Student: What is the target, and where does the binder sit on it?

Tutor: It is Cmr5, a CRISPR type III-B/RAMP module-associated protein from Thermodesulfobacteriota. The binder, a nanobody, is modelled against a patch of helices and their neighboring loops.

Student: Here are the sequences, each numbered sequentially, with no antibody numbering scheme.

Target: MPNLEQERAAYAWGCVQERDICTTDYVKLSKSAPALVMGNGLMQTLAFFKSKNKDHHNNLNLHIMNWLAQRFLGRQTTDFHQIMNFLHGKDSSVYRLATEETMELLRWIRQFAAAVNDSGE

Starting nanobody: QVQLVEYGGGSVQAGGYLRLSCVASGSSLNWLNMGWYRQAPGKERELVASISFAGRIKYADSVKGRFTISRDNAKNTVYLQMNSLKPEDTAVYYCAARSIYDLGTLYWGQGTQVTVSS

Modelled complex:
Amino acid sequence: MPNLEQERAAYAWGCVQERDICTTDYVKLSKSAPALVMGNGLMQTLAFFKSKNKDHHNNLNLHIMNWLAQRFLGRQTTDFHQIMNFLHGKDSSVYRLATEETMELLRWIRQFAAAVNDSGE
Amino acid sequence: QVQLVEYGGGSVQAGGYLRLSCVASGSSLNWLNMGWYRQAPGKERELVASISFAGRIKYADSVKGRFTISRDNAKNTVYLQMNSLKPEDTAVYYCAARSIYDLGTLYWGQGTQVTVSS
Repeated sequence: MPNLEQERAAYAWGCVQERDICTTDYVKLSKSAPALVMGNGLMQTLAFFKSKNKDHHNNLNLHIMNWLAQRFLGRQTTDFHQIMNFLHGKDSSVYRLATEETMELLRWIRQFAAAVNDSGE
Repeated sequence: QVQLVEYGGGSVQAGGYLRLSCVASGSSLNWLNMGWYRQAPGKERELVASISFAGRIKYADSVKGRFTISRDNAKNTVYLQMNSLKPEDTAVYYCAARSIYDLGTLYWGQGTQVTVSS
């Protein structure tokens, strides 16, 4: 099996390759998302994207939440309420690990989304 | 190699319901884009519903509101709940998968017959 870094990169590549995902808005959001997570926190960022409820917010939120579910929940669904309950109910070390995983994922998503963007291609 | 086996086909009356399942092996659903397709006699195979490796769901317009795709990654299984069945839903239903690690290969199950009588 590939190591975690290879899995994270493959996951991010799969995310940006989905049809109709990698719009200019998604690229812009993916560039700003790391700062939002660092400044406001993971739970607040996911809730903010949910409240905005535009396609690119929902798609990036789904990509983050599904990754966290794979890494931390295994057999759980990736719905917003379950992810928030998980993050709320865990101790600070688990929350920090989830935040680190999100930041590492967003590094790949940001780079790949910029590369795939179809603004002139 | 990814292998797919469909279960749950059969004959029902119009207005009835069926639940199809597709058990995958050789790769985890975490890495598979999954879909249900159908082919009626004399027609092209068409997408019915899909669920991406990340959980993004799409439906054909003809089945929206009646069919629900879902997955259970612990069982490596994708489901298609088919409610309010109509005679035009009669077809062979196929499970299909594409690994995000091998985007050039589309895997197919053997298919399961669904027959909806008036």

What are the outcomes based on?

Tutor: Every structure and every verdict is computed, and none is measured in an assay.

Student: The first round makes the binder replacements G55L, Y101W and G104D. G55 in CDR2 grazes target L62; in CDR3, Y101 rests on target A10 and G104 has no steady contact. Upgrade or downgrade?

Tutor: A predicted downgrade, so the start remains the working design. The variant has no reliable placement, and the three effects cannot be separated.

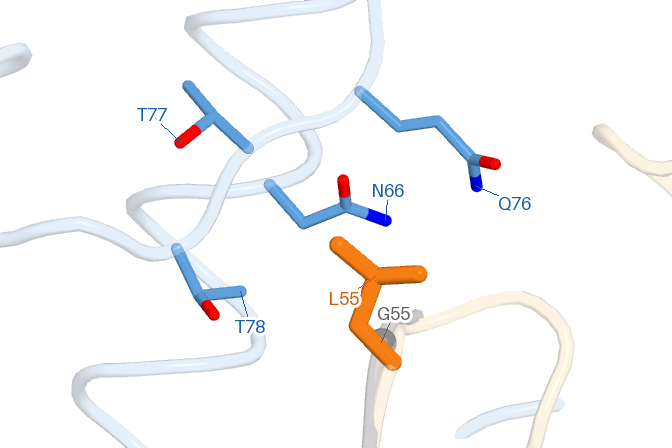
G55L near target N66, Q76, T77 and T78, with the old side chain gray, the new one orange and target residues blue. Here and below, any dashes link polar atoms that lie close in one sampled model; the text goes by what most predictions agree on, which may be fewer bonds.

Student: Next come N30D, F53H and Y101F. N30 in CDR1 touches target Q70. F53 in CDR2 lies against target Y11, G14 and C15, with a backbone hydrogen bond to N66, and Y101 meets A10. How does binding look?

Tutor: Promising: predicted binding improves, and this becomes the working design. D30 adds a salt bridge to target R75, H53 keeps the ring's packing and hydrogen-bonds to the Y11 backbone, and F101 stays on A10. Binder K58 also gains a salt bridge to target D20. The new polar contacts may help, but no single replacement can take the credit.

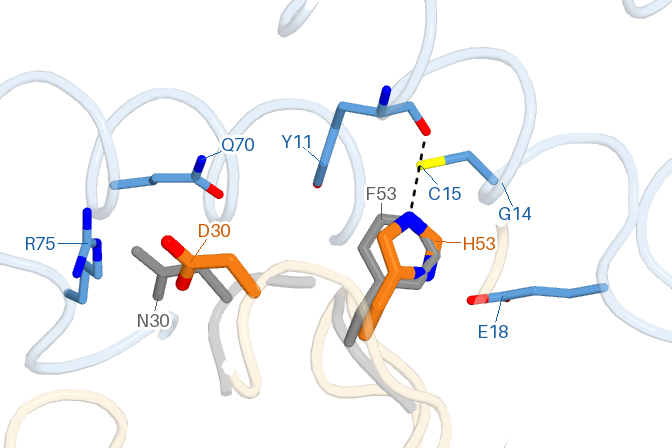
F53H and N30D with target Y11, G14, C15, Q70 and R75.

Student: Is binding enhanced by D30E, A54V and R56Y? D30 touches target Q70 and R75. In CDR2, A54 meets target Y11, while R56 lies on I21 and L62 and hydrogen-bonds to the R19 backbone.

Tutor: No, the prediction is greatly diminished, with no dependable pose. Losing arginine's reach is one possible cause among the three.

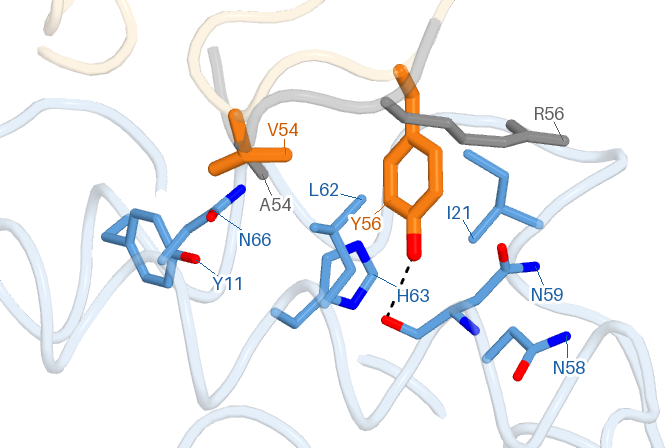
R56Y and A54V near target Y11, I21, L62 and N66.

Student: I100 in CDR3 sits against target A10 and G14. How does I100V change binding?

Tutor: It boosts predicted binding and is carried forward. V100 keeps both contacts, and binder F101 now reaches target P2, although D30 loses R75. Perhaps the shorter side chain settles more easily against this flat stretch of helix.

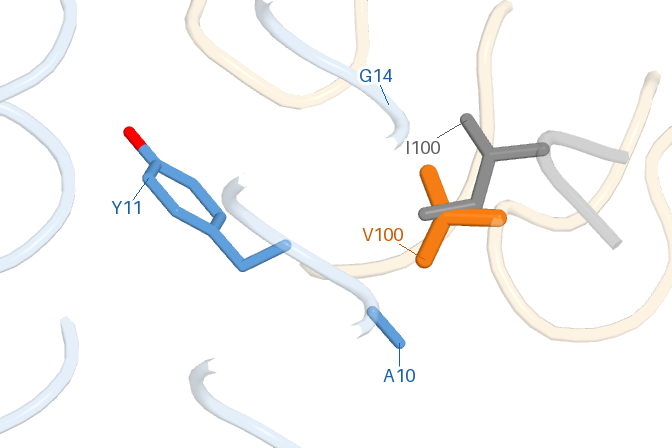
I100V beside target A10, Y11 and G14.

Student: How do D30K, H53F and A54N rank against the working design? D30 touches target Q70, H53 covers Y11, G14 and C15 and bonds to the Y11 backbone, and A54 meets Y11 and N66.

Tutor: Far below it in the prediction, without a credible pose. Phenylalanine cannot make histidine's side-chain hydrogen bond, but the starting design docks with F53, so the other replacements are suspects too.

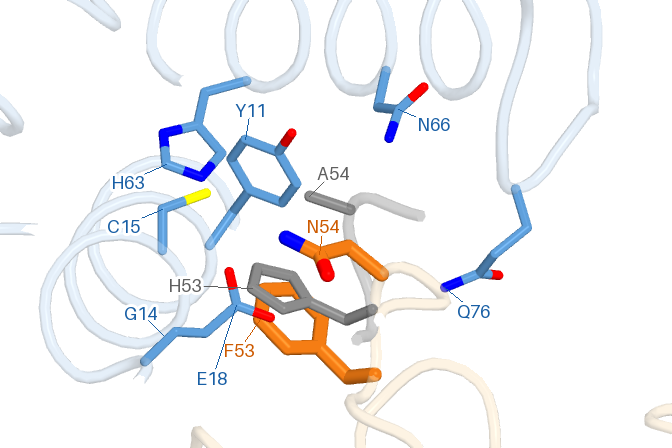
H53F and A54N near target Y11, G14, C15 and N66.

Student: Now W31N, H53V and R56I. W31 in CDR1 leans on target E7, H53 sits at Y11, and R56 has a salt bridge to E18 alongside its R19, I21 and L62 contacts. Upgrade or downgrade?

Tutor: A large predicted downgrade, with the placement uncertain. Two rings and a charge disappear together, probably removing too much of the interface.

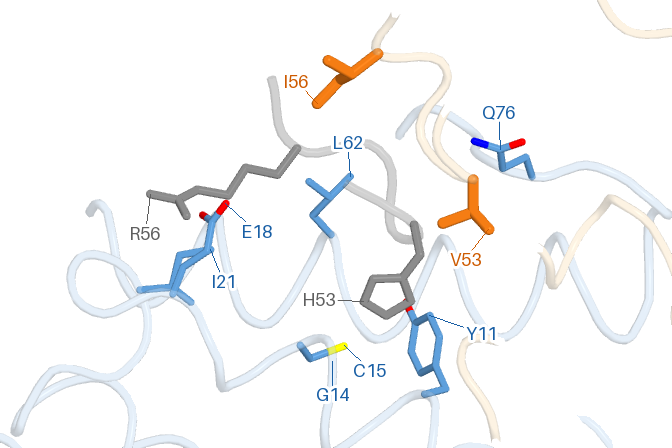
H53V and R56I near target Y11, G14, E18, I21 and L62.

Student: K58 in CDR2 pairs with target D20 but also lies near the positive R19. How does K58Y look?

Tutor: Poor: modelled binding deteriorates sharply, and no clear pose emerges. This version of the binder may depend on the D20 salt bridge.

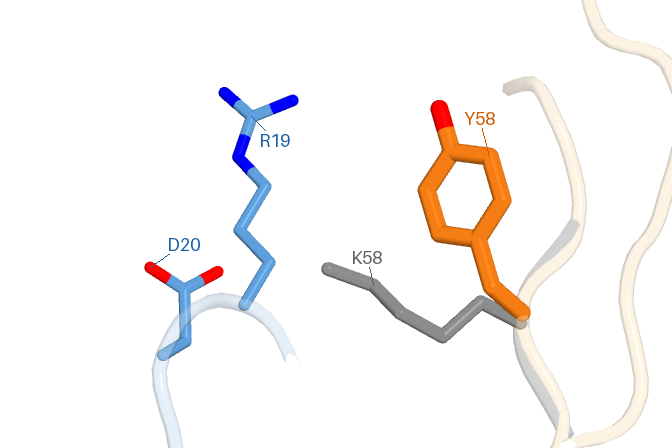
K58Y laid onto the earlier design's pose, with target R19 and D20.

Student: Does W31H, which changes the ring resting on target E7, enhance binding?

Tutor: No, predicted binding is much diminished and the docking becomes unreliable. Histidine is smaller and more polar, so tryptophan's broad surface probably matters.

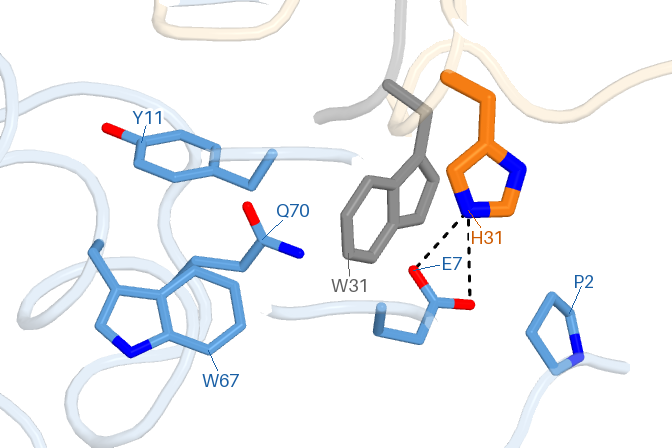
W31H near target E7, Y11, W67 and Q70.

Student: What does R56K do? The arginine engages target E18, the R19 backbone, I21 and L62.

Tutor: It severely erodes predicted binding, leaving no settled pose. Lysine keeps the charge, which suggests that the site needs arginine's flat guanidinium group and its several hydrogen-bond donors.

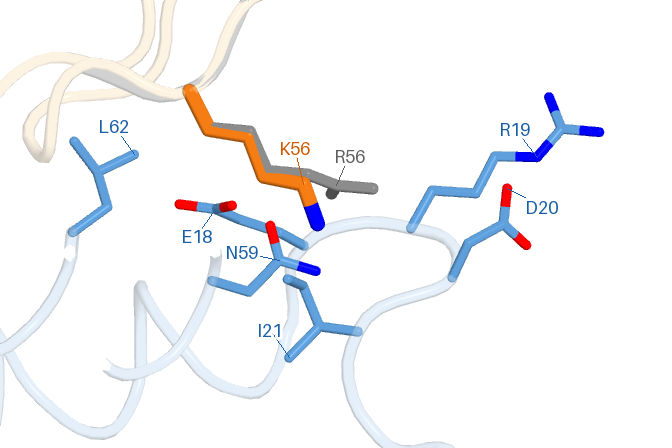
R56K laid onto the earlier design's pose, with target E18, R19, I21 and L62.

Student: Where do A54S, R56H and F101W rank? A54 touches target Y11 and N66, R56 pairs with E18, and F101 rests on P2 and A10.

Tutor: Far below the working design, by prediction, and with no trustworthy placement. Losing R56 could be enough, so this says little about the other two.

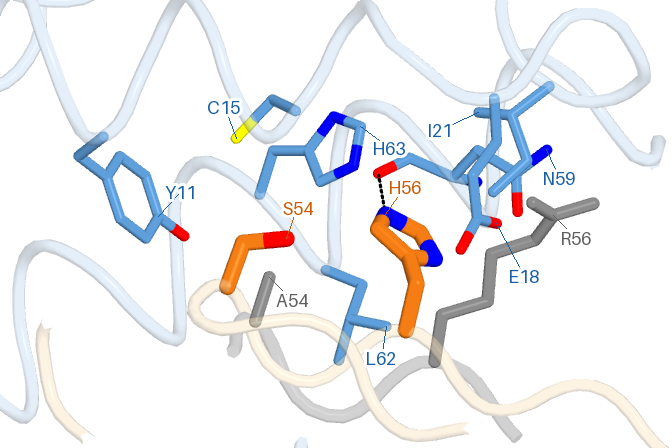
R56H and A54S near target Y11, E18, I21 and L62.

Student: A54K changes the methyl group lying against target Y11 and N66. Upgrade or downgrade?

Tutor: A steep predicted downgrade, with no convincing pose. A long, charged side chain probably cannot fit where alanine does.

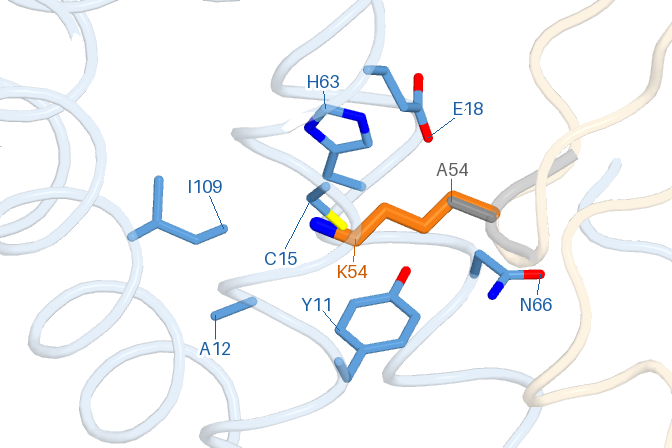
A54K laid onto the earlier design's pose, with target Y11, C15, H63 and N66.

Student: L103 in CDR3 touches target Q17. How does L103I look?

Tutor: Poor; predicted binding deteriorates, though the binder still docks. I103 meets target W13 instead of Q17, and binder V100 loses target G14. Branching closer to the backbone may shift how the loop sits.

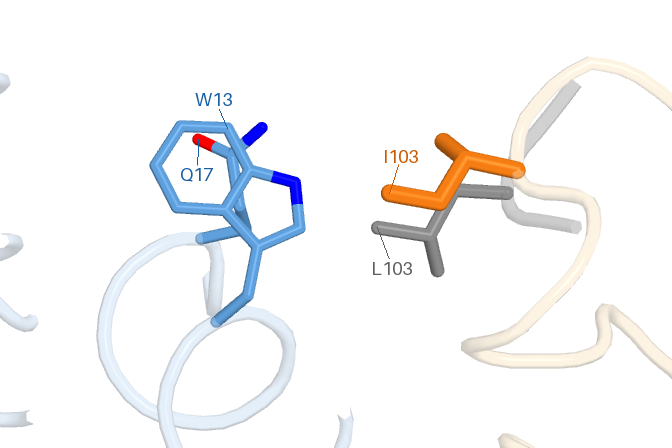
L103I with target W13 and Q17.

Student: Is binding enhanced by S28L, W31Y and A54L? S28 in CDR1 has no lasting contact, W31 meets target E7, and A54 meets Y11 and N66.

Tutor: No, it is heavily diminished in the model, and the pose is unresolved. A smaller ring at 31 or crowding at 54 could each be responsible.

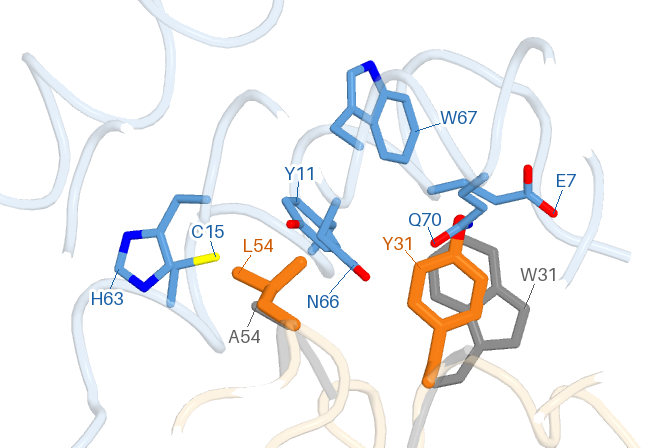
A54L and W31Y laid onto the earlier design's pose, with target E7, Y11, N66 and W67.

Student: How do S28Y, V100Y and L103F change binding? S28 has no steady partner, V100 lies on target A10 and G14, and L103 on Q17.

Tutor: They greatly erode predicted binding, and no firm placement remains. A tyrosine at 100 may be too bulky against the helix, though this round cannot single it out.

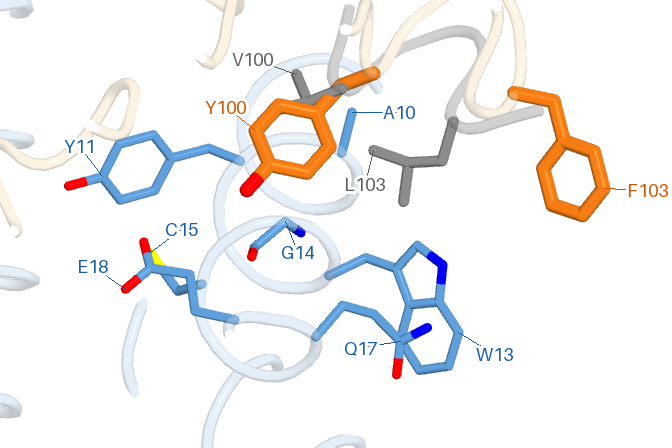
V100Y and L103F laid onto the earlier design's pose, with target A10, W13, G14 and Q17.

Student: How do G55Q, V100T and L103T rank? G55 only brushes target L62, while V100 and L103 cover A10, G14 and Q17.

Tutor: Far below the working design in predicted binding, with the docking in doubt. The threonines bring hydroxyl groups into CDR3's nonpolar packing, a plausible cost, but Q55 could also contribute.

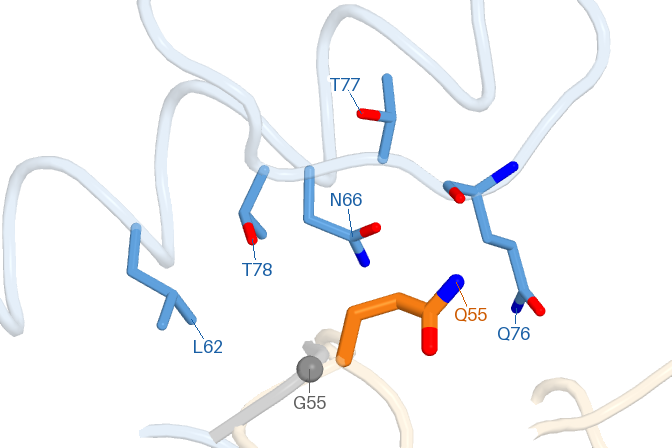
G55Q near target L62, N66, Q76 and T78.

Student: Now A54L comes alone, at the contact with target Y11 and N66. Upgrade or downgrade?

Tutor: A major predicted downgrade, lacking a reliable pose. Since uncharged leucine fares badly just as lysine does, size is the likely problem.

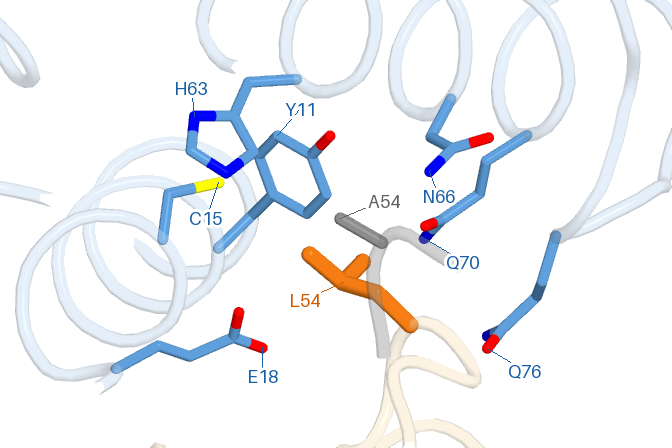
A54L near target Y11, C15, H63 and N66.

Student: How do D30N, G55R and K58Y look? D30 touches target Q70, G55 skims L62, and K58 pairs with D20 close to R19.

Tutor: Promising: predicted binding improves, making this the working design. N30, the starting residue restored, keeps Q70 and hydrogen-bonds to target Q76. R55 bonds to the Q76 backbone and lies along Q76 and T78. Y58 rests on R19, giving up the salt bridge but removing a like-charge pairing. K58Y alone is strongly disfavored, so its effect depends on its company; the new grip on the Q76 loop may compensate.

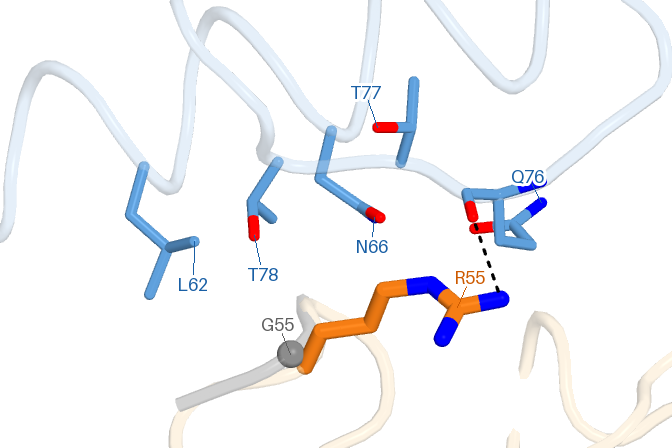
G55R with target L62, Q76, T77 and T78.

Student: Is binding enhanced by A54S, R55N and R56N? A54 meets target Y11 and N66, R55 holds Q76 and T78, and R56 now bonds to N59 as well as E18 and R19.

Tutor: No, it is predicted to fall a long way, with no clear docking. Asparagine is probably too short to maintain either arginine's contacts.

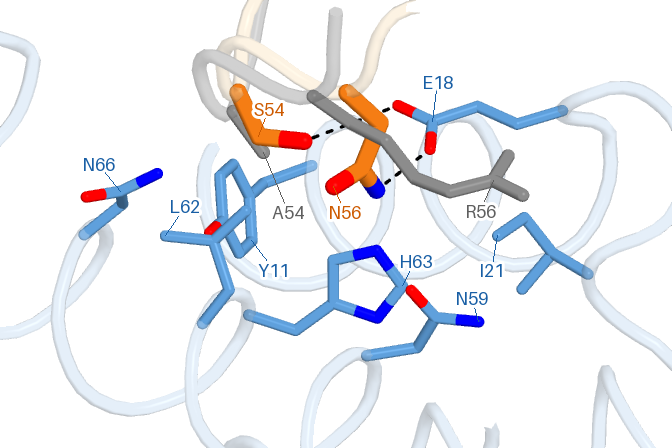
R56N and A54S near target Y11, E18, N59 and L62.

Student: What does R56E do, at the arginine engaging target E18, R19, I21, N59 and L62?

Tutor: It drastically erodes predicted binding, and the pose is lost. Glutamate would face the negative E18 and could not donate arginine's hydrogen bonds.

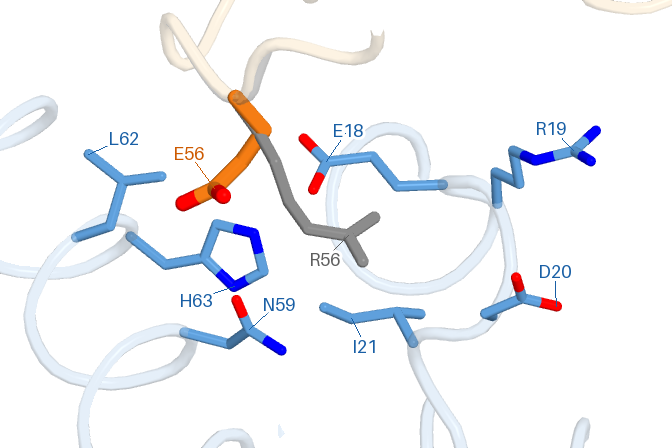
R56E laid onto the earlier design's pose, with target E18, R19, N59 and L62.

Student: Which design is best overall?

Tutor: The one carrying F53H, G55R, K58Y, I100V and Y101F. It is predicted to bind far better than the start, with a confidently modelled interface.

Final nanobody: QVQLVEYGGGSVQAGGYLRLSCVASGSSLNWLNMGWYRQAPGKERELVASISHARRIYYADSVKGRFTISRDNAKNTVYLQMNSLKPEDTAVYYCAARSVFDLGTLYWGQGTQVTVSS

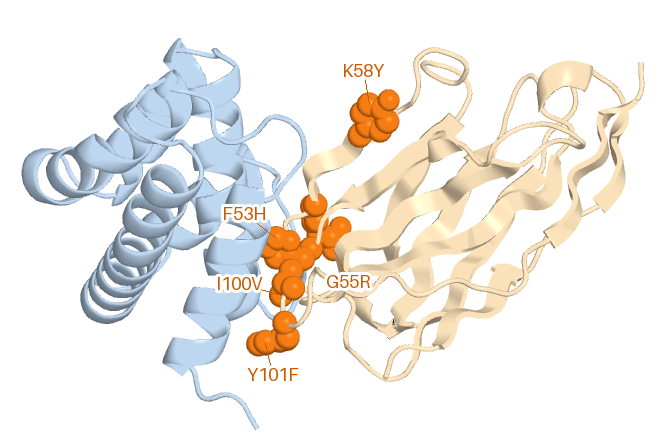
The whole final complex, with the target pale blue, the binder pale orange and the side chains that differ from the start as orange spheres.

Student: So what does this target want from a binder?

Tutor: The predictions favor arginine at binder position 56, bonding to target E18, R19 and N59; tryptophan at 31, against E7 and W67; and a small alanine at 54, against Y11 and N66. In CDR3 they favor nonpolar packing, with valine at 100 on target A10 and G14, and leucine at 103 on Q17.

Other preferences are supported only in combination: binder H53 on target Y11, G14 and C15 together with F101 on P2, E7 and A10, and binder N30 and R55 on the target's Q76 loop together with Y58 on R19.

The predictions argue against replacing R56, even with lysine, shrinking W31, adding bulk at 54, putting isoleucine at 103, or making K58Y without its accompanying replacements.